Shaping a nanobody against TsaE

The target is TsaE from a Kiritimatiellia bacterium, a protein that helps make the threonylcarbamoyladenosine modification of tRNA. The site is a largely hydrophobic surface where helices meet neighbouring strands and loops, and the binder is a 125-residue nanobody.

Target sequence: MQPVESNPIPYRFYAAAETRAWAAAWAVGLPPGAVVALHGELGAGKTCFVQGMAEGLGIAGPVTSPTFTLLHEYGEPVRLIHMDAYRLSGPEEAEDLGFEEWLERGAILAVEWPERISPLLPSHTLHVYLELGEDVEERVLRITVGGGA

Starting nanobody: QVQLVESGGGLVQTGGSLRLSCAASGRISSIGSMGWFRQAPGKEREFVSSIMFLIGLTFYANSVKGRFTISRDNAKNTVYLQMNSLKAEDTAVYYCAAKVLDIDPDGGYRGSTYWGQGTQVTVSS

Predicted structure:
């Protein structure tokens, strides 16, 4: 799966509801097995973005941060896997947890703090960068494509 | 309600090319992506290629990378699949698909997939 480079112009949101709506529309279009790497500081809206993705994929109920549990699976059959790599020691720990098997299952994989596992990210990974804007509610989104690094 | 009409299938020799088209009509305001799946006799339907409408990203199955190119015409709500260097294993019925985000009366979102009727591609030696 080889995505073409996206337009570099950033997207701006002025409320969490806008971020969720955009993420839902975006996620509904993702192909099977897409990998989404979520970058941004704490509070930048990564979990809000994943909630929007889940809604677009038809998943009922709230999405909660998997920081302490490492990963949550959603859907029956599983349609979304939400992983938080923040507490992983590195790529070897993710491999031991079965990261490669998740890539093969066809579910959408959303990874927070992806830099902890950069070498494992496939070449078709969609990198979502969320940043705070000038206003307190403003978020700025950029999307690029590429493997780890 | 979205209707998808495929065209462009046919018989071609190994190494040849075909161009498939799929036009979407109806309530199309919230298309997230359009793309192609294929199904050979006795096999499950498999993903071929798709293009996202919000940001123009394209995706390809490994088996077609470098040989197939997907593109879109947003003004016509149409996607195209240029299929080059065709092989016998590309023989299948090709289905257009559109993934659409609907808003429920409660203000929630629901994703739906719409399918075309399929167009036959046959690659002979």
């Amino acid at each position: 799966m080889q995505p073409v480079e996206s337009n570099p112009i950033p997207y701006r949101f002025y409320a969490a509801a806008e971020t969720r709506a955009w993420a839902a529309a975006w996620a509904v279009g993702l192909p099977p097995g897409a990998v989404v790497a979520l970058h941004g500081e704490l509070g930048a809206g990564k979990t809000c973005f994943v909630q929007g993705m889940a809604e677009g994929l038809g998943i009922a109920g709230p999405v909660t941060s998997p920081t302490f549990t490492l990963l949550h699976e959603y859907g029956e059959p599983v349609r979304l896997i939400h992983m938080d790599a923040y507490r992983l020691s590195g790529p070897e720990e993710a491999e031991d947890l079965g990261f490669e098997e998740w890539l093969e299952r066809g579910a959408i994989l959303a990874v927070e703090w992806p830099e902890r596992i950069s070498p494992l990210l496939p070449s078709h990974t969609l990198h979502v960068y969320l940043e705070l804007g000038e206003d307190v509610e403003e978020r700025v989104l950029r999307i690029t494509v590429g493997g780890g690094a | 309600q979205v209707q998808l009409v495929e065209s462009g299938g046919g018989l071609v020799q190994t190494g040849g090319s075909l161009r498939l088209s799929c036009a979407a009509s109806g309530r199309i305001s919230s298309i997230g992506s359009m793309g192609w799946f294929r199904q050979a006799p006795g096999k499950e339907r498999e993903f071929v290629s798709s293009i996202m409408f919000l940001i123009g990203l394209t995706f390809y199955a490994n088996s077609v990378k470098g040989r197939f190119t997907i593109s879109r015409d947003n003004a016509k709500n149409t996607v195209y699949l240029q299929m080059n260097s065709l092989k016998a294993e590309d023989t299948a019925v090709y289905y257009c698909a559109a993934k659409v985000l609907d808003i429920d009366p409660d203000g929630g979102y629901r994703g739906s997939t719409y399918w075309g009727q399929g167009t036959q591609v046959t690659v002979s030696s």

All structures and binding outcomes described here come from computational prediction, not from measurement. Numbering runs sequentially along each chain and follows no antibody scheme.

On the target, a helical stretch presents A21, W22, A24, A25, W26, V28 and G29, then leads into a loop carrying L30, P31 and P32. It is flanked by the strand residues Y11, L126, I143 and V145, and by the helical E55 and G56. The starting nanobody lays CDR2 across the tryptophans and strands, and CDR3 along the alanines and V28. Its S33, in CDR1, hydrogen-bonds to the backbone of target G29, while its framework F47 meets the loop prolines.

Each variant is made from, and compared with, the best design so far, called the working design. Substitutions are always in the nanobody.

Variant 1. L101F puts an aromatic ring in place of a CDR3 leucine that rests on target A24, A25 and V28. The predicted effect is strongly negative. The nanobody can no longer be placed with confidence, which suggests that, in these surroundings, the larger and stiffer side chain fits poorly against the helix. Leucine stays.

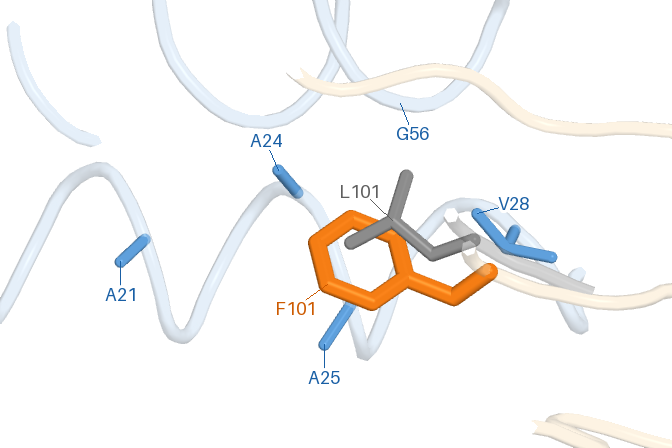
L101F beside target A24, A25 and V28, with the old side chain in gray, the new one in orange and target residues in blue. Throughout, dashed lines are the polar contacts of just the one model drawn; the text follows the consensus of the predictions, so the two can differ.

Variant 2. I55P replaces a CDR2 isoleucine nestled among target Y11, W22, W26 and I143. The variant ranks lower and is set aside. Proline only grazes target Y11 and W26, and the nanobody's neighbouring L54 loses contact with target A25 and W26. Proline has a short reach and restricts the backbone, so it probably both removes hydrophobic contact and distorts the loop.

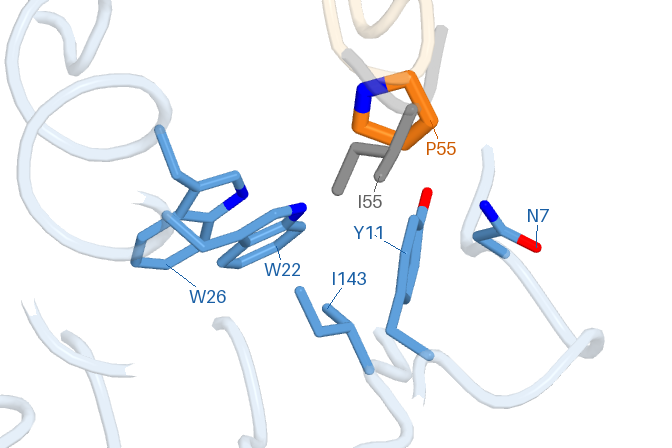
I55P among target Y11, W22, W26 and I143.

Variant 3. R110G removes the side chain of a CDR3 arginine that has no lasting contact with the target. The predicted effect is positive, and R110G enters the working design. Glycine makes no lasting contact either, so the contacts do not explain the gain. One possibility is that its flexible backbone lets CDR3 settle more comfortably.

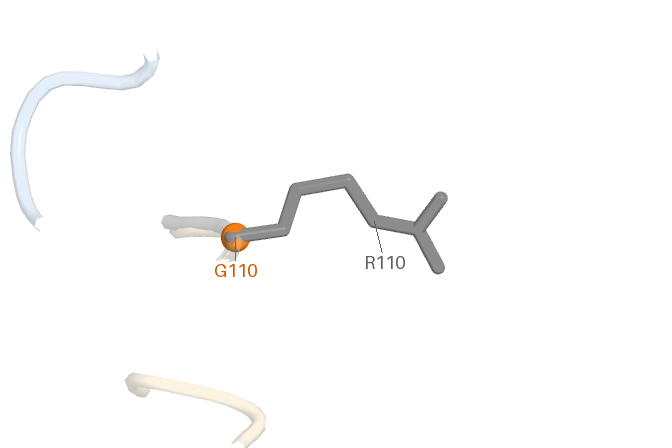
R110G, with no target residue near enough to be drawn.

Variant 4. L54Y+I55W+L101F turns three aliphatic residues aromatic. L54 lies against target W22, A25 and W26 and makes a backbone hydrogen bond to Y11; I55 touches target Y11, W22, W26 and I143; L101 covers target A24, A25 and V28. The modelled interface deteriorates sharply, leaving no reliable arrangement of the complex, and nothing is kept. Crowding is a plausible cause, but L101F alone is already damaging in variant 1, so the CDR2 substitutions cannot be judged separately.

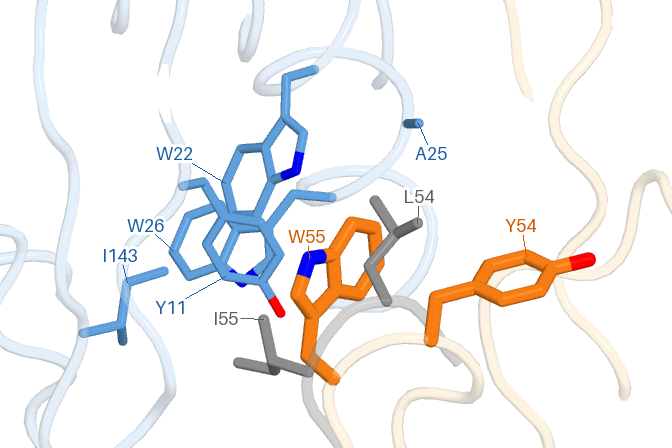
L54Y and I55W with target Y11, W22, A25, W26 and I143.

Variant 5. V100I lengthens a CDR3 valine that only brushes target V28. The ranking is essentially unchanged, and valine remains. Isoleucine makes the same glancing contact, so its extra carbon apparently finds no useful surface to cover.

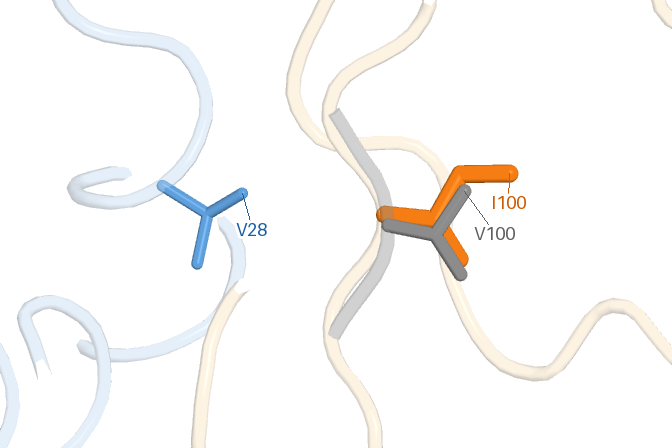
V100I near target V28.

Variant 6. L54F+F59W+L101I alters two CDR2 residues and one in CDR3. L54 contacts target Y11, W22, A25 and W26, F59 lies against target M1, P3 and P31, and L101 sits on target A24, A25 and V28. The combination ranks far lower and is dropped. No dependable binding geometry emerges. Larger rings at 54 and 59, or branching closer to the backbone at 101, could each upset the fit, and their effects cannot be told apart.

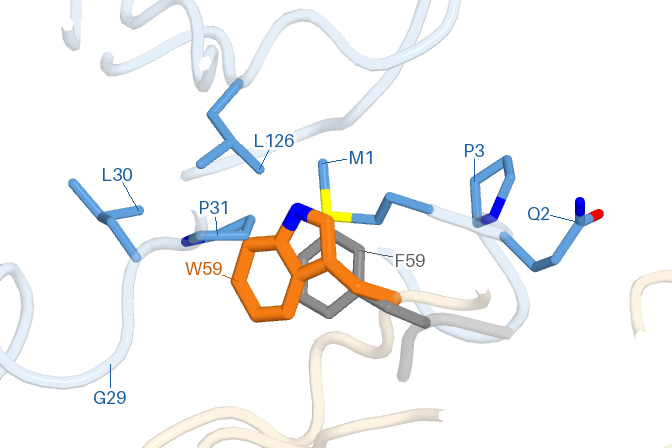
F59W with target M1, P3, P31 and L126.

Variant 7. G111N gives a polar side chain to a CDR3 glycine that skims target V28 and G56. The modelled interface improves, and G111N is carried forward. Asparagine rests against target V28 and hydrogen-bonds to the backbone of G56; elsewhere, nanobody Y60 gains contact with target Q2. The likely benefit is that a short amide can reach an exposed backbone group while also covering some nonpolar surface.

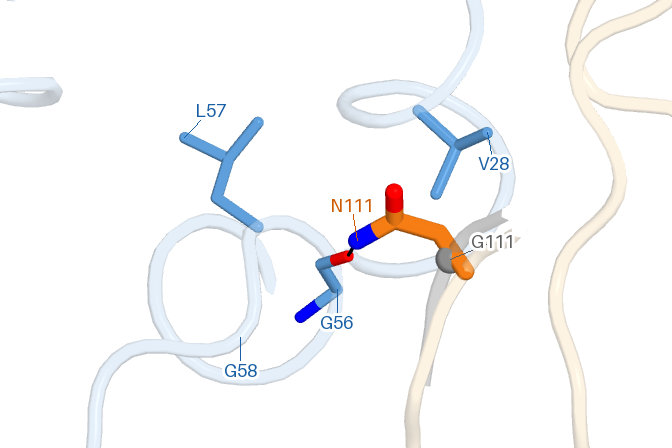
G111N beside target V28, G56, L57 and G58.

Variant 8. L101F is now made in a design containing G110 and N111, where the leucine still touches target A24, A25 and V28. It is expected to hurt badly, and leucine is retained. Once more the nanobody has no trustworthy placement, so those CDR3 changes do not seem to make room for the ring.

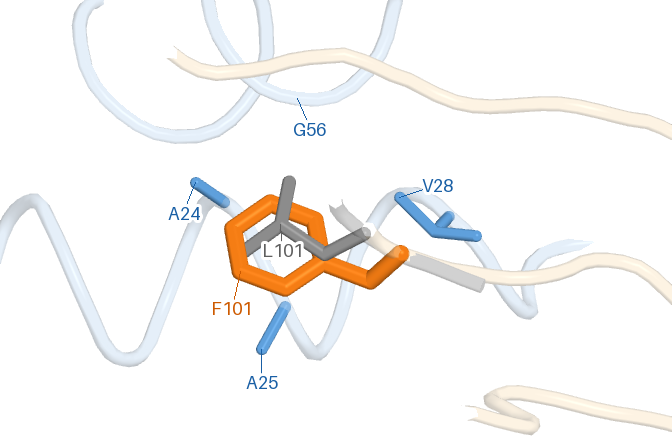
L101F against target A24, A25, V28 and G56.

Variant 9. G32Q+L57I+L101F changes all three CDRs. G32 makes only faint contact with target A25, V28 and G29, L57 lies on target V4, L126 and V145, and L101 covers target A24, A25 and V28. This variant ranks higher and becomes the working design. Q32 now presses against target A25 and V28, I57 keeps target L126 and V145, and F101 takes over the leucine's partners. The hydrogen bond from nanobody S33 to target G29, present at the start, reappears. Framework F37 and F47 gain contact with target P32 and P31 respectively, while nanobody Y60 leaves target Q2. Since L101F alone is damaging in the same background, one or both of its companions apparently make the ring acceptable. Q32, which shares its patch of helix, is a plausible candidate but is not isolated here.

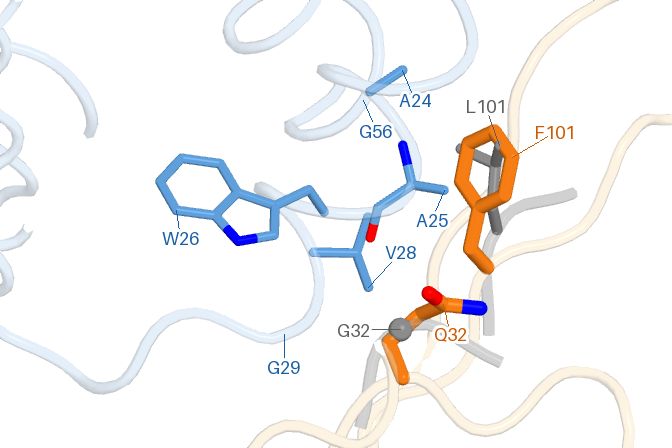
G32Q and L101F around target A24, A25, V28 and G29.

Variant 10. M52W enlarges a CDR2 methionine tucked against target W26, G29 and L30. The predicted effect is severely negative, with no credible placement of the nanobody, so methionine stays. Its slim, flexible chain can follow the surface at the end of the helix, where a broad, rigid indole probably cannot fit.

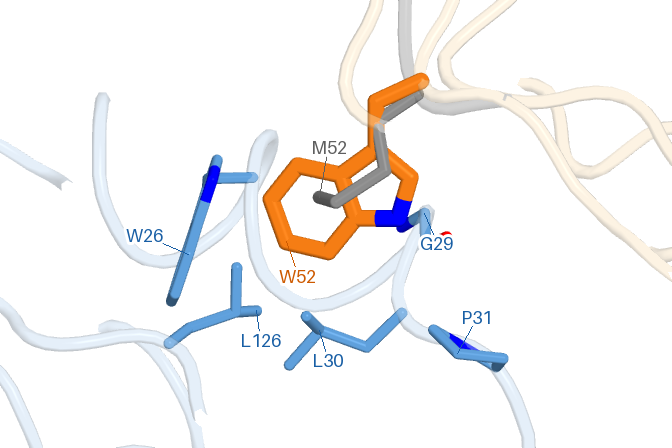
M52W, overlaid on the earlier design's pose, with target W26, G29, L30 and P31.

Variant 11. L54I+I55L+P105S swaps two CDR2 side chains for their isomers and replaces a CDR3 proline. L54 touches target W22 and W26 and has a backbone hydrogen bond to Y11, I55 meets target Y11, W22, W26 and I143, and P105 has no regular partner. Together the substitutions are expected to help, and all three are adopted. I54 keeps target W22 and W26 but lacks the hydrogen bond, L55 retains only target I143, and S105 stays free of steady contact. These thinner contacts do not account for the gain. A better loop shape might, although no single substitution can be credited.

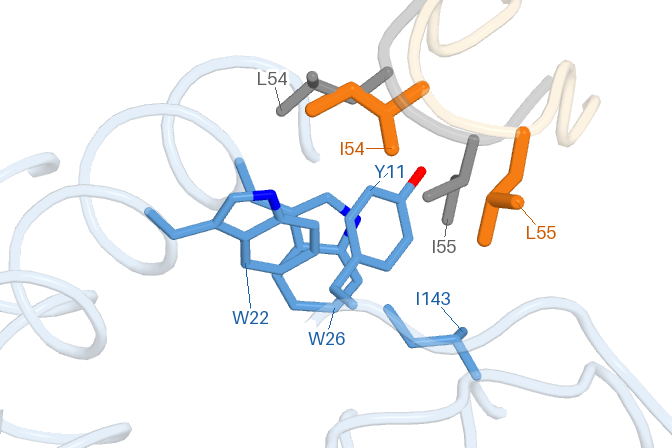
L54I and I55L with target Y11, W22, W26 and I143.

Variant 12. T58K+F101L+G108R adds two positive charges and restores leucine at 101. Neither T58 nor G108 consistently touches the target, whereas F101 covers target A24, A25 and V28. The predicted effect is about neutral, so the working design stands. K58 grazes target M1, R108 finds no steady partner, and L101 touches target A25 and V28. Nanobody I54 also gains target A25, and nanobody N111 adds a hydrogen bond to the backbone of target L57. Phenylalanine thus looks dispensable at 101, though opposing effects could be cancelling.

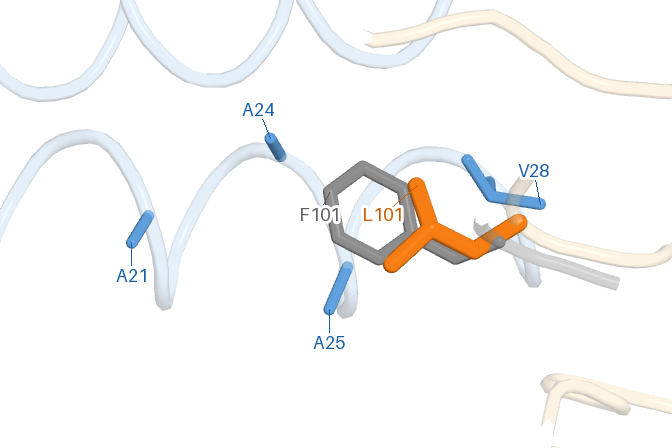
F101L beside target A21, A24, A25 and V28.

Variant 13. L55K+I57T+N111Q makes CDR2 more polar and lengthens a CDR3 amide. L55 touches target I143, I57 touches target L126 and V145, and N111 rests on target V28 while hydrogen-bonding to the G56 backbone. The variant ranks much lower and is discarded. Its geometry is too uncertain to read contacts from. Charged or polar groups are costly to bury against hydrophobic strands, and glutamine may overshoot the hydrogen bond; any of these could contribute.

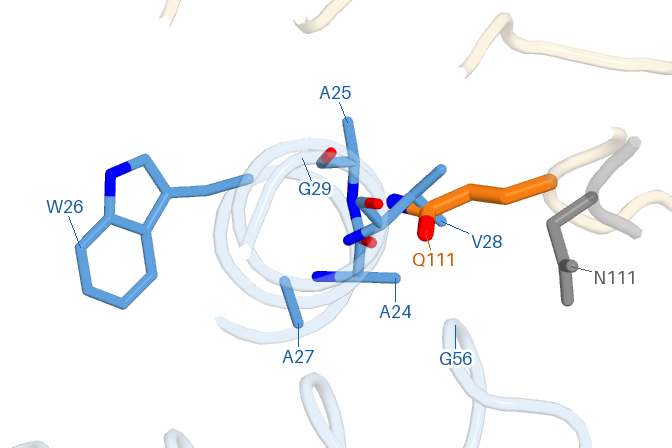
N111Q, overlaid on the earlier design's pose, with target residues including V28 and G56.

Variant 14. Q32I puts a branched hydrophobic residue in place of the CDR1 glutamine lying on target A25 and V28. The modelled interface deteriorates greatly, and glutamine is kept. I32 touches target A25 and W26 instead. Nanobody S33 loses both its hydrogen bond and its packing with target G29, and nanobody I54 comes away from target W26. Branching near the backbone seems to shift the nanobody on the helix, so added hydrophobicity need not suit even a nonpolar patch.

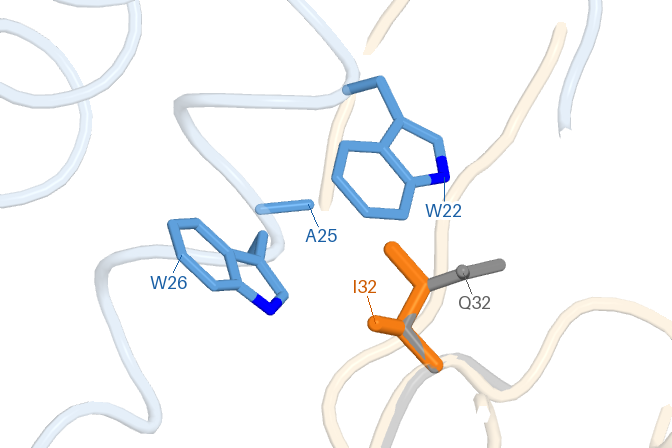
Q32I near target W22, A25 and W26, with the earlier binder overlaid on the new pose.

Variant 15. F59L removes the CDR2 ring that spans target P31, H124 and L126. A large negative effect is predicted, and the complex has no well-defined arrangement. Aromatic faces pair well with proline rings, and the smaller leucine probably cannot bridge the same surface. Phenylalanine remains.

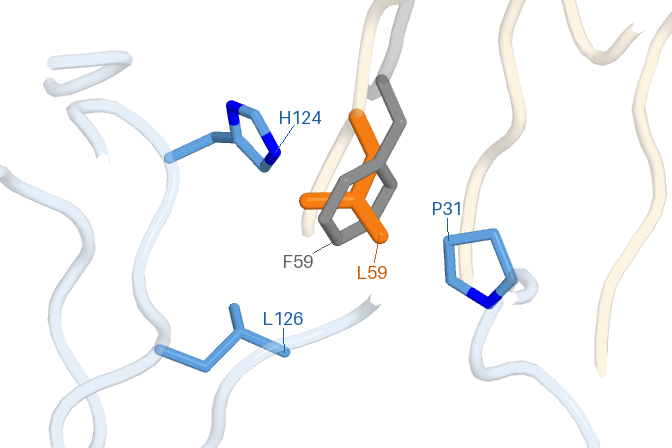
F59L with target P31, H124 and L126.

Variant 16. V100I is made in the current working design, where valine still just reaches target V28. The variant ranks about level and is not adopted. Isoleucine again only brushes that residue, consistent with a position at the margin of the interface.

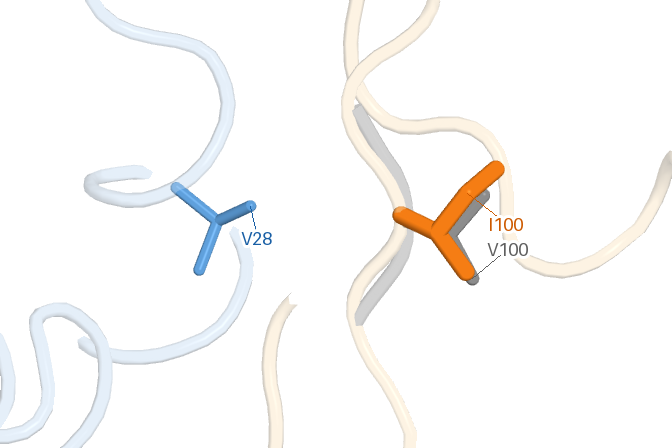
V100I alongside target V28.

Variant 17. I57V shortens the CDR2 isoleucine that lies on target L126 and V145. The modelled interface holds roughly steady, and isoleucine stays. Valine reaches the same partners, suggesting that the missing carbon matters little here.

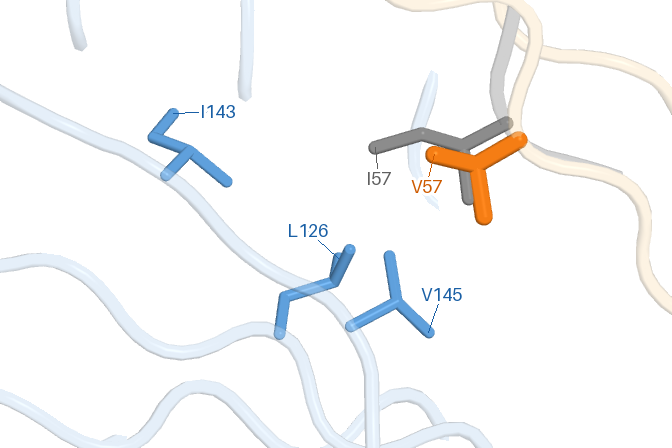
I57V beside target L126, I143 and V145.

The best design overall is variant 11, which carries G32Q+L54I+I55L+L57I+L101F+P105S+R110G+G111N relative to the start. It ranks far higher than the starting nanobody, and its interface is predicted with confidence.

Final nanobody: QVQLVESGGGLVQTGGSLRLSCAASGRISSIQSMGWFRQAPGKEREFVSSIMFILGITFYANSVKGRFTISRDNAKNTVYLQMNSLKAEDTAVYYCAAKVFDIDSDGGYGNSTYWGQGTQVTVSS

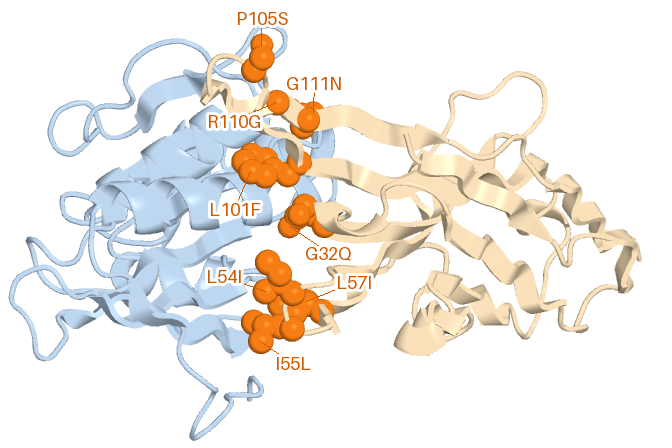
The final complex, with the target in pale blue, the nanobody in pale orange and side chains that differ from the start as orange spheres.

For this target, the predictions favor a closely fitted hydrophobic CDR2. That means a flexible methionine at 52 against target W26, G29 and L30, and a phenylalanine at 59 across target P31, H124 and L126. Medium-sized aliphatic residues suit 54, on the target's tryptophans, and 55 and 57, on its strands.

Along the target's helix, they favor nonpolar cover bordered by neutral polar groups. Nanobody Q32, K99 and F101 gather around target V28, with Y109 on target A21, A24 and E55, and framework F47 on the loop prolines. Nanobody S33 and N111 supply hydrogen bonds to the backbone of target G29 and G56. Position 101 accepts leucine, or phenylalanine in suitable company, and glycine is preferred to arginine at 110.

The predictions argue against tryptophan at 52, proline at 55, isoleucine at 32, leucine at 59 and phenylalanine introduced alone at 101. Combinations that add several bulky rings, or polar residues facing the strands, also fare poorly, although the individual culprits are unknown. Matching the shape of this surface appears to matter more than adding size or hydrophobicity.